Biochemist: The target is a DUF1330 domain-containing protein from Actinomycetota.

Target sequence: MTAYVISDVVGLDPELIAQYRTLARASIQRYDGQYLTNVGNTIDHVEGDWQPANIVLLSFPSMKRAREWYTSQEYAPALVVRRTALRRSLIFVAGADES

Starting nanobody: QVQLVESGGGLVQAGGSLRLSCAASGRTSSINAMGWFRQAPGKEREFVAAINWRGGTTYYADSVKGRFTISRDNAKNTVYLQMNSLKPEDTAVYYCAAIDFYYRELNKPRLYAYWGQGTQVTVSS

This is the structural model for those sequences.
């Protein structure tokens, strides 16, 4: 069952954001993740009070694989940079049974 | 990438007004905010005003609040800086700049990924 990783991201430091993105992308690819949307994305606010900043949406083959990625040695260096590069809300969402 | 072109600078008497324009071209869909900075001879580049693409929230340096207004043309990728009640201290090269990421603060030059060539504003006594 596909898993989705959703984050709402506010930037802090552009140079560290660039470093974070490079490290994170490599780790995501290693764990069979894919970007479904990314930075530079258009957000069309249609209704409601939620005002997201930057939305990043990833897919992974399973919730287990997404959790393995998040705790992996490959992602760990990105997490170190992330603490000063940006702030985010991050959730993992299980896909529907049809996938 | 994004290219920014300023216009509208010139010579004006103290107390007068000018309107600066900045047109963005290229990959403009990545723009999250645009702003104006200025640099007088021998000084560091300083923040003047910015406008966030989402919600249209505006930000101003204290030295220009109440005199300058930043605005955006929704139909064009253009921002404007209306400068009223100009003072000799406003004399500087004015630069347009753009951000391709969301930040809570827009007043630091290092946040801006793209910069125009600048337009001279000279305010005479």
């Amino acid at each position: 069952m596909t898993a989705y990783v959703i984050s709402d991201v506010v930037g802090l430091d552009p140079e560290l954001i660039a470093q974070y993105r490079t490290l994170a992308r490599a780790s995501i690819q290693r764990y069979d993740g894919q970007y479904l949307t990314n930075v530079g994305n258009t957000i069309d606010h249609v209704e409601g009070d939620w005002q997201p900043a930057n939305i990043v949406l990833l897919s992974f083959p399973s919730m287990k694989r997404a959790r393995e990625w998040y705790t992996s040695q490959e992602y760990a260096p990105a997490l170190v940079v992330r603490r000063t590069a940006l702030r985010r809300s991050l959730i993992f969402v299980a896909g529907a049974d049809e996938s | 990438q994004v290219q920014l072109v300023e216009s509208g600078g010139g010579l004006v008497q103290a107390g007068g007004s000018l309107r600066l324009s900045c047109a963005a071209s290229g990959r403009t869909s990545s723009i999250n905010a645009m702003g104006w900075f200025r640099q007088a001879p021998g000084k560091e580049r300083e923040f003047v005003a910015a406008i966030n693409w989402r919600g249209g929230t505006t930000y101003y340096a204290d030295s220009v609040k109440g005199r300058f207004t930043i605005s955006r043309d929704n139909a064009k990728n253009t921002v404007y800086l209306q400068m009223n009640s100009l003072k000799p201290e406003d004399t500087a090269v004015y630069y347009c700049a753009a951000i391709d990421f969301y930040y809570r603060e827009l007043n630091k030059p290092r946040l801006y990924a793209y910069w125009g060539q600048g337009t001279q504003v000279t305010v005479s006594s």

Structural biologist: The structures and binding effects discussed here are all predictions, not measurements.

Biochemist: What do p.Ser29Glu in the binder's CDR1 and p.Tyr102Trp and p.Tyr103Phe in CDR3 do?

Structural biologist: This mutant is predicted to bind far more weakly than the start, which remains the running best. Originally, Ser29 grazes target Gly40, Tyr102 rests on target Val10 and Ala53, and Tyr103 covers target Gly11, Leu12, Pro14 and Ile17. Although both CDR3 replacements are aromatic, no reliable pose emerges.

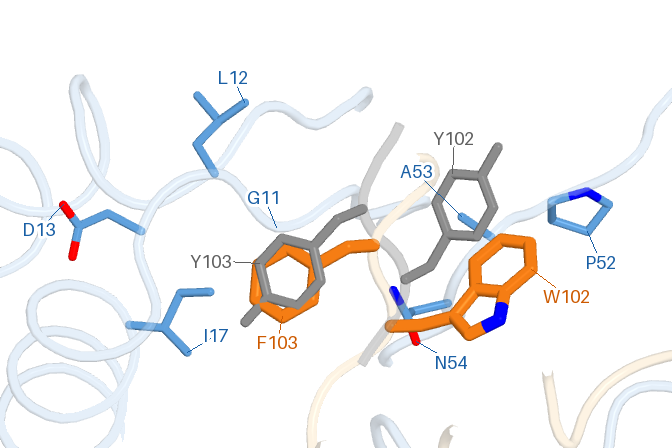
Binder p.Tyr102Trp and p.Tyr103Phe near target Gly11, Ile17 and Ala53, with old side chains gray, new ones orange and target residues blue. These views use one predicted model apiece and draw its polar contacts as dashes; the text follows the consensus of the predictions, so the two can differ.

Biochemist: How about p.Tyr103Pro with p.Arg110Gly, both in CDR3?

Structural biologist: The pair is predicted to bind much more weakly, and its placement is uncertain. It removes Tyr103's aromatic ring and Arg110's salt bridge to target Asp13. Proline and glycine might also alter the loop's shape.

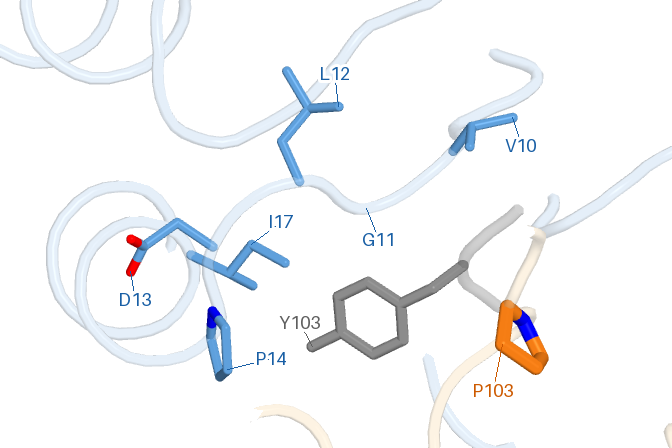
Binder p.Tyr103Pro, overlaid on the earlier pose, beside target Gly11, Leu12 and Pro14.

Biochemist: And p.Gly55Tyr in CDR2 with p.Tyr102His?

Structural biologist: That mutant is predicted to bind more tightly and becomes the running best. Where glycine has no lasting contact, Tyr55 lies against target His45 and Gln51 and hydrogen-bonds to the target's Pro52 backbone. His102 gives up target Val10 but keeps its backbone hydrogen bonds to target Gly11 and Asn54. Binder Arg104 also gains a backbone bond to target Gly11. The added contacts may explain the gain, though neither mutation is tested alone.

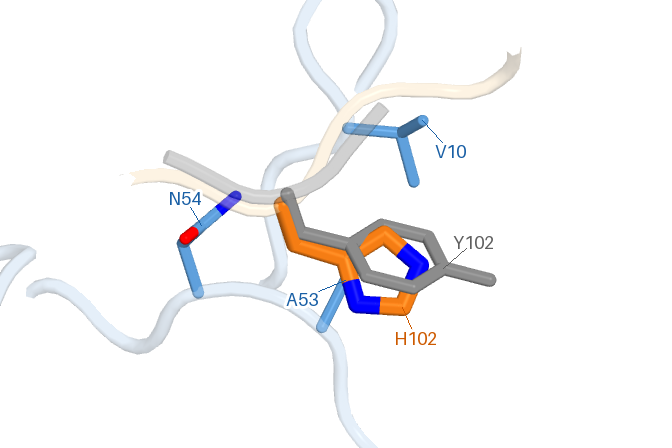
Binder p.Tyr102His beside target Val10, Ala53 and Asn54.

Biochemist: What comes of p.Phe101Leu and p.Tyr103Ala in CDR3?

Structural biologist: Predicted binding is far weaker, with no dependable pose. In the running best, Phe101 nestles against target Gly11, Ile17, Val39 and Asn54. Shrinking it together with Tyr103 probably removes much of the nonpolar packing around target Ile17.

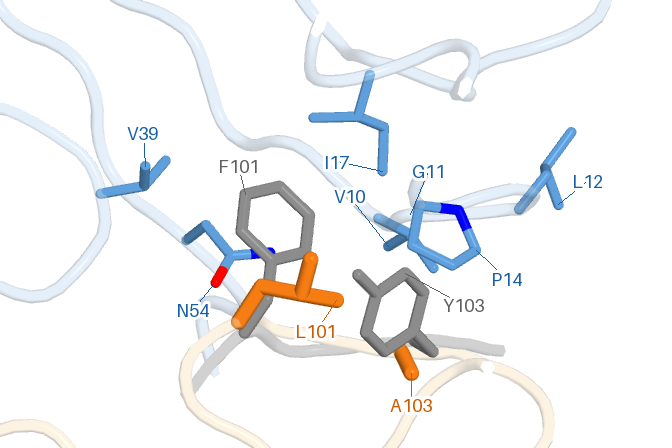
Binder p.Phe101Leu and p.Tyr103Ala, overlaid on the earlier pose, near target Pro14, Ile17 and Val39.

Biochemist: What about p.Tyr55Ser, p.Tyr103Asp and, further along CDR3, p.Leu111Ile?

Structural biologist: This mutant is predicted to bind far more weakly and cannot be placed reliably. Beforehand, Tyr103 and Leu111 both touch target Pro14. Two aromatic rings disappear, and the new aspartate might be repelled by target Asp13.

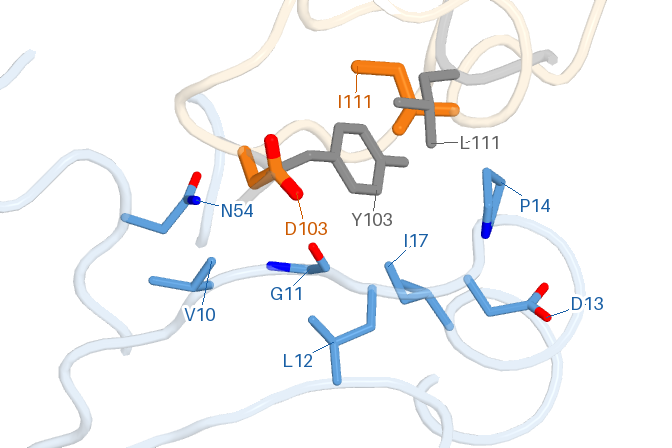
Binder p.Tyr103Asp and p.Leu111Ile near target Leu12, Asp13 and Pro14.

Biochemist: Suppose p.Tyr55Gln is paired with p.Asp100Gln in CDR3?

Structural biologist: Much weaker binding is predicted, without a convincing pose. Glutamine may not reproduce Tyr55's fit against target His45 and Gln51. Asp100 only brushes target Gly40, so its contacts say little about its part in the loss.

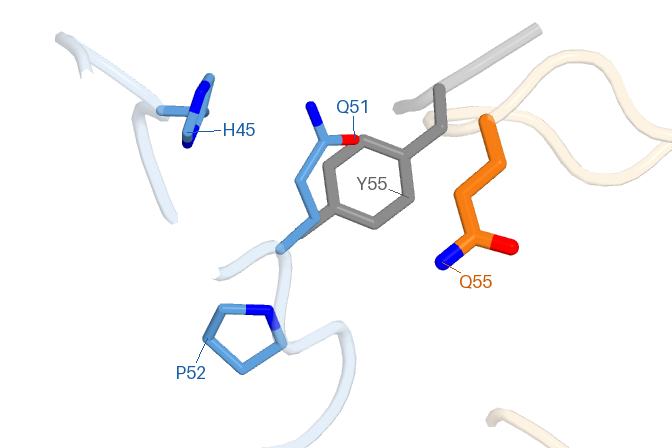
Binder p.Tyr55Gln beside target His45, Gln51 and Pro52.

Biochemist: How does p.His102Phe with p.Tyr103Leu fare?

Structural biologist: It is predicted to bind far more weakly, and its geometry is unresolved. His102 normally sits on target Ala53, while Tyr103 spans target Gly11 to Ile17. Leucine, though hydrophobic, may not replace that flat ring, but Phe102 could also be responsible.

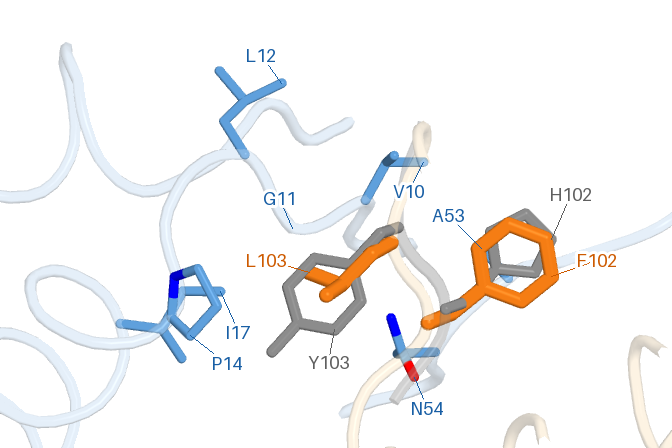
Binder p.His102Phe and p.Tyr103Leu near target Gly11, Pro14 and Ala53.

Biochemist: And CDR2's p.Arg54Asn and p.Tyr55Arg, together with p.Asp100Ala?

Structural biologist: The prediction is far weaker binding, with no trustworthy pose. In the running best, binder Arg54 hydrogen-bonds to the target backbone at Ile43, Pro52 and Ala53. Asparagine may be too short to do so, although the other mutations could matter as much.

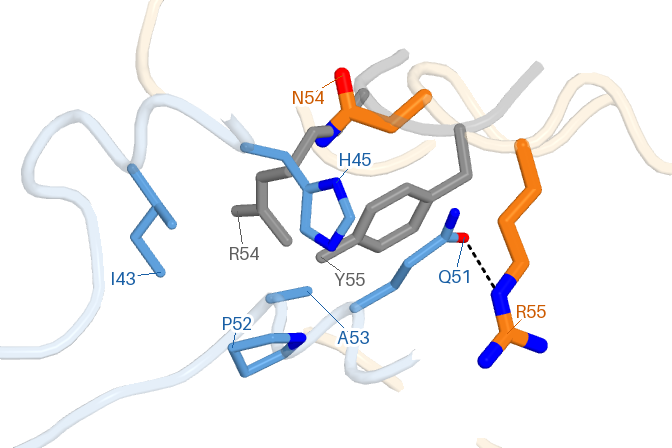
Binder p.Arg54Asn and p.Tyr55Arg near target Ile43, His45 and Pro52.

Biochemist: What happens with p.Phe101Tyr, p.Tyr103Asn and p.Arg104Tyr in CDR3?

Structural biologist: The mutant is predicted to bind much more weakly, with no settled placement. The original residues contact the target's Gly11, and Arg104 also leans on target Leu12. Adding polarity at 101 and 103 may suit this largely nonpolar patch poorly.

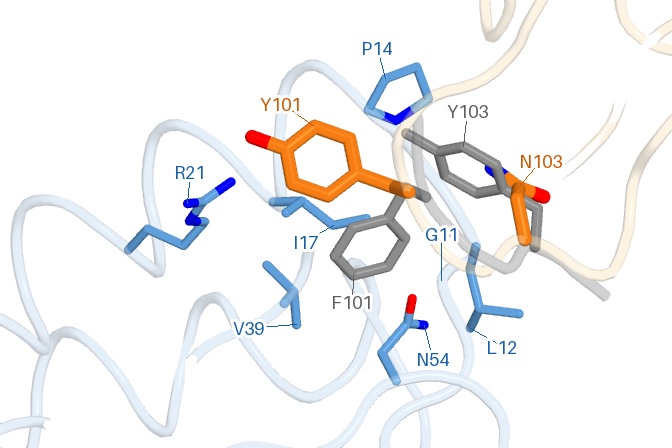
Binder p.Phe101Tyr and p.Tyr103Asn, overlaid on the earlier pose, near target Pro14, Ile17 and Val39.

Biochemist: What about p.Asn32Arg in CDR1, with p.His102Leu and p.Arg104Leu?

Structural biologist: This one is predicted to bind more tightly, making it the running best. Asn32 hardly reaches the target, whereas the longer Arg32 meets target Gly40 and hydrogen-bonds to target Asn41, Asn54 and the Ala53 backbone. Both leucines preserve the backbone bonds to target Gly11, and Leu104 removes a positive charge near target Arg87. Together these changes plausibly outweigh CDR2's lost hydrogen bonds to target Pro52 and Ala53.

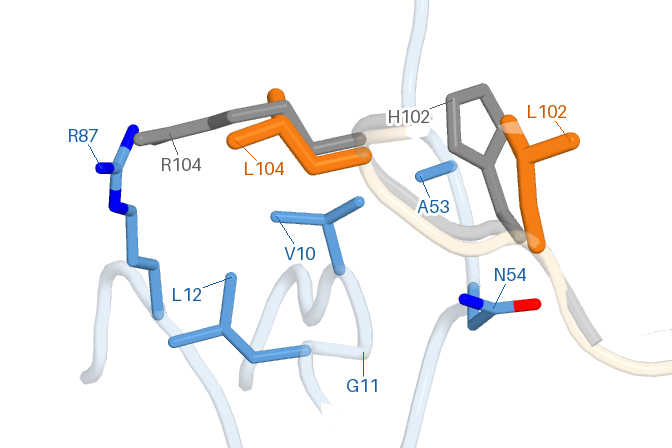
Binder p.His102Leu and p.Arg104Leu near target Gly11, Ala53 and Arg87.

Biochemist: How do p.Tyr55Gly and p.Tyr103Ala compare with that?

Structural biologist: Predicted binding is far weaker, and the pose is uncertain. Tyr55's ring had lain on target His45 and Gln51, and Tyr103's along target Gly11 through Pro14. Such small replacements probably cannot cover either surface.

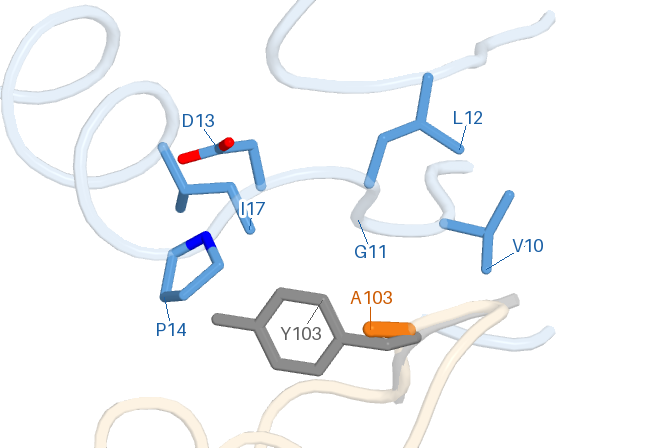
Binder p.Tyr103Ala beside target Gly11, Leu12, Asp13 and Pro14.

Biochemist: And p.Arg27Gln in CDR1 with p.Leu111Phe?

Structural biologist: That mutant is predicted to bind about as tightly, so the running best stands. Arg27 only skims target Val39 through Asn41, and Gln27 makes no consistent contact. Phe111 touches target Pro14 as leucine does, suggesting some tolerance there.

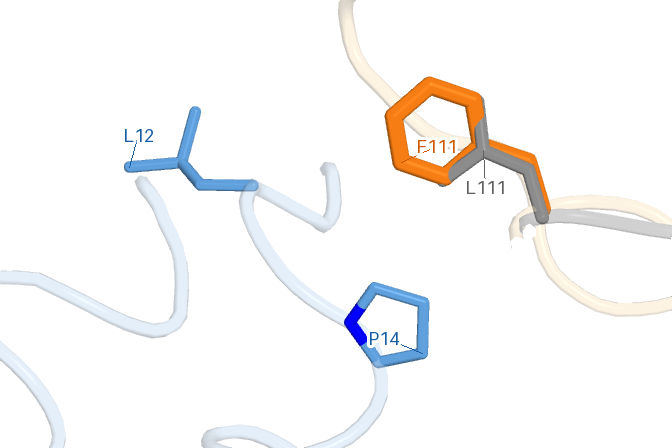
Binder p.Leu111Phe beside target Leu12 and Pro14.

Biochemist: What is the effect of p.Asp100Tyr with p.Tyr103Ile?

Structural biologist: The pair is predicted to bind far more weakly and lacks a reliable pose. Branched isoleucine may fit poorly where Tyr103 follows the target's Gly11 to Pro14 stretch. Tyrosine could also crowd position 100, where aspartate lightly touches target Val39, Gly40 and Asn54.

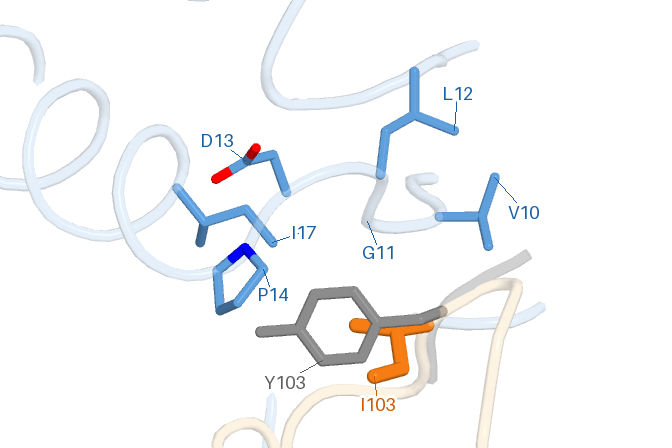
Binder p.Tyr103Ile beside target Gly11, Leu12 and Pro14.

Biochemist: How about p.Asp100Leu with p.Phe101Leu?

Structural biologist: Much weaker binding is predicted, although a pose survives. Leu100 stays marginal, like the aspartate. Leu101 keeps target Ile17 and Asn54 while trading target Arg21 for Val39, and binder Arg32 loses its packing against target Gly40 and a hydrogen bond to target Asn41. These modest shifts do not fully explain so large a drop.

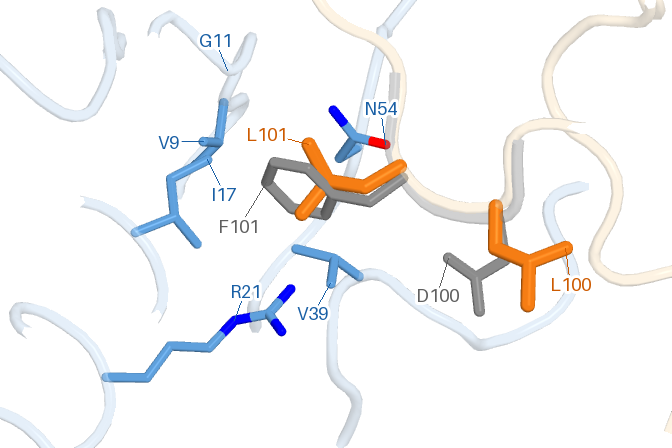
Binder p.Asp100Leu and p.Phe101Leu near target Ile17, Arg21, Val39 and Asn54.

Biochemist: What do CDR1's p.Ser30Leu, plus p.Tyr55Ile and p.Tyr103Arg, give?

Structural biologist: A mutant predicted to bind far more weakly, with no clear placement. Small Ser30 fits against target Gly40, where leucine might be cramped. Both tyrosine rings also go, and charged arginine may be a poor substitute against target Leu12 and Pro14.

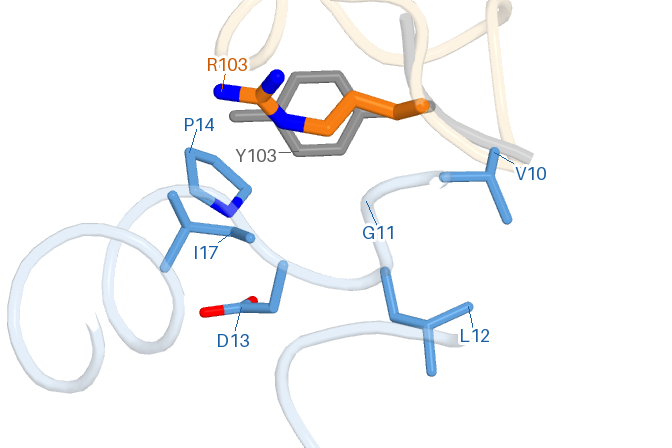
Binder p.Tyr103Arg, overlaid on the earlier pose, beside target Leu12, Asp13 and Pro14.

Biochemist: And p.Tyr55Leu with p.Leu111Gln?

Structural biologist: This mutant is predicted to bind more tightly and becomes the running best. Leu55 gives up tyrosine's packing and only brushes target Gln51, while Gln111 retains contact with target Pro14. Binder Arg54 leaves target Ile43 to hydrogen-bond with target His45 and Gln51, and binder Asp100 gains a backbone bond to target Gly40. The gain may come from this rearrangement, but cannot be assigned to either mutation.

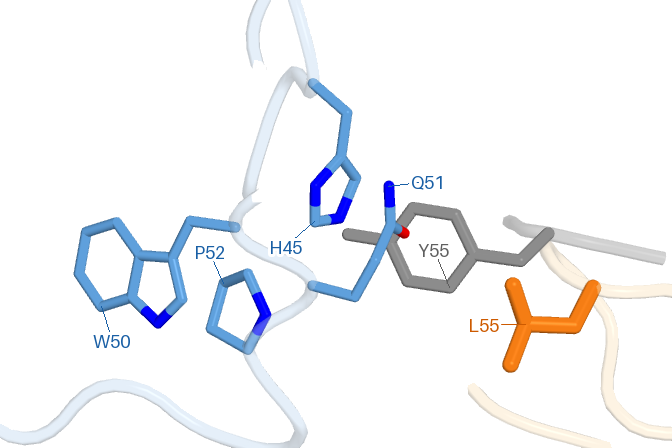
Binder p.Tyr55Leu beside target His45, Trp50, Gln51 and Pro52.

Biochemist: Which design is best overall?

Structural biologist: That last mutant, predicted to bind far more tightly than the start, with a confidently modelled interface. It carries p.Asn32Arg, p.Gly55Leu, p.Tyr102Leu, p.Arg104Leu and p.Leu111Gln.

Its sequence: QVQLVESGGGLVQAGGSLRLSCAASGRTSSIRAMGWFRQAPGKEREFVAAINWRLGTTYYADSVKGRFTISRDNAKNTVYLQMNSLKPEDTAVYYCAAIDFLYLELNKPRQYAYWGQGTQVTVSS

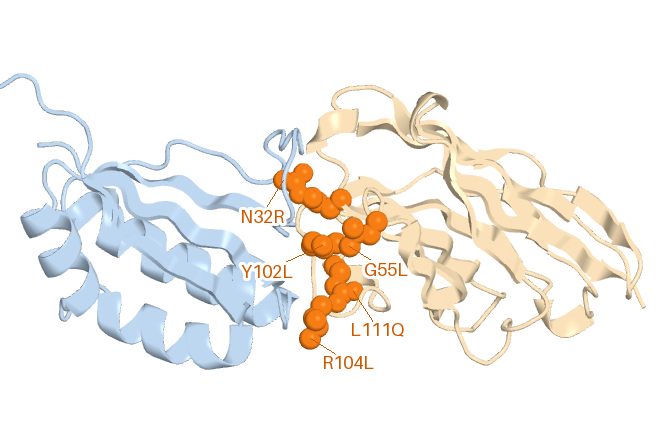
The final complex, with the target pale blue, the binder pale orange and side chains that differ from the start as orange spheres.

Biochemist: So what does this target want from a binder?

Structural biologist: The predictions favor a CDR3 with Phe101 against target Val9, Ile17 and Asn54, and Tyr103 along target Gly11 through Pro14. Binder positions 102 and 104 bond to target Gly11 through their backbones, and leucine suits both. Around this core, they favor long hydrogen-bond donors: Arg32 reaching target Asn41, Arg54 reaching target His45 and Gln51, and Arg110 forming a salt bridge, now with target Glu15. Small serines at 29 and 30 meet target Thr42 and Gly40. Binder position 55 accommodates leucine or tyrosine, and 111 accepts leucine, phenylalanine or glutamine.

The predictions argue against replacing binder Asp100, Phe101 or Tyr103, and possibly against a positive charge near target Arg87. Every mutant altering one of those three binder residues is predicted to bind far more weakly, though each carries more than one mutation, so the individual costs remain inferences.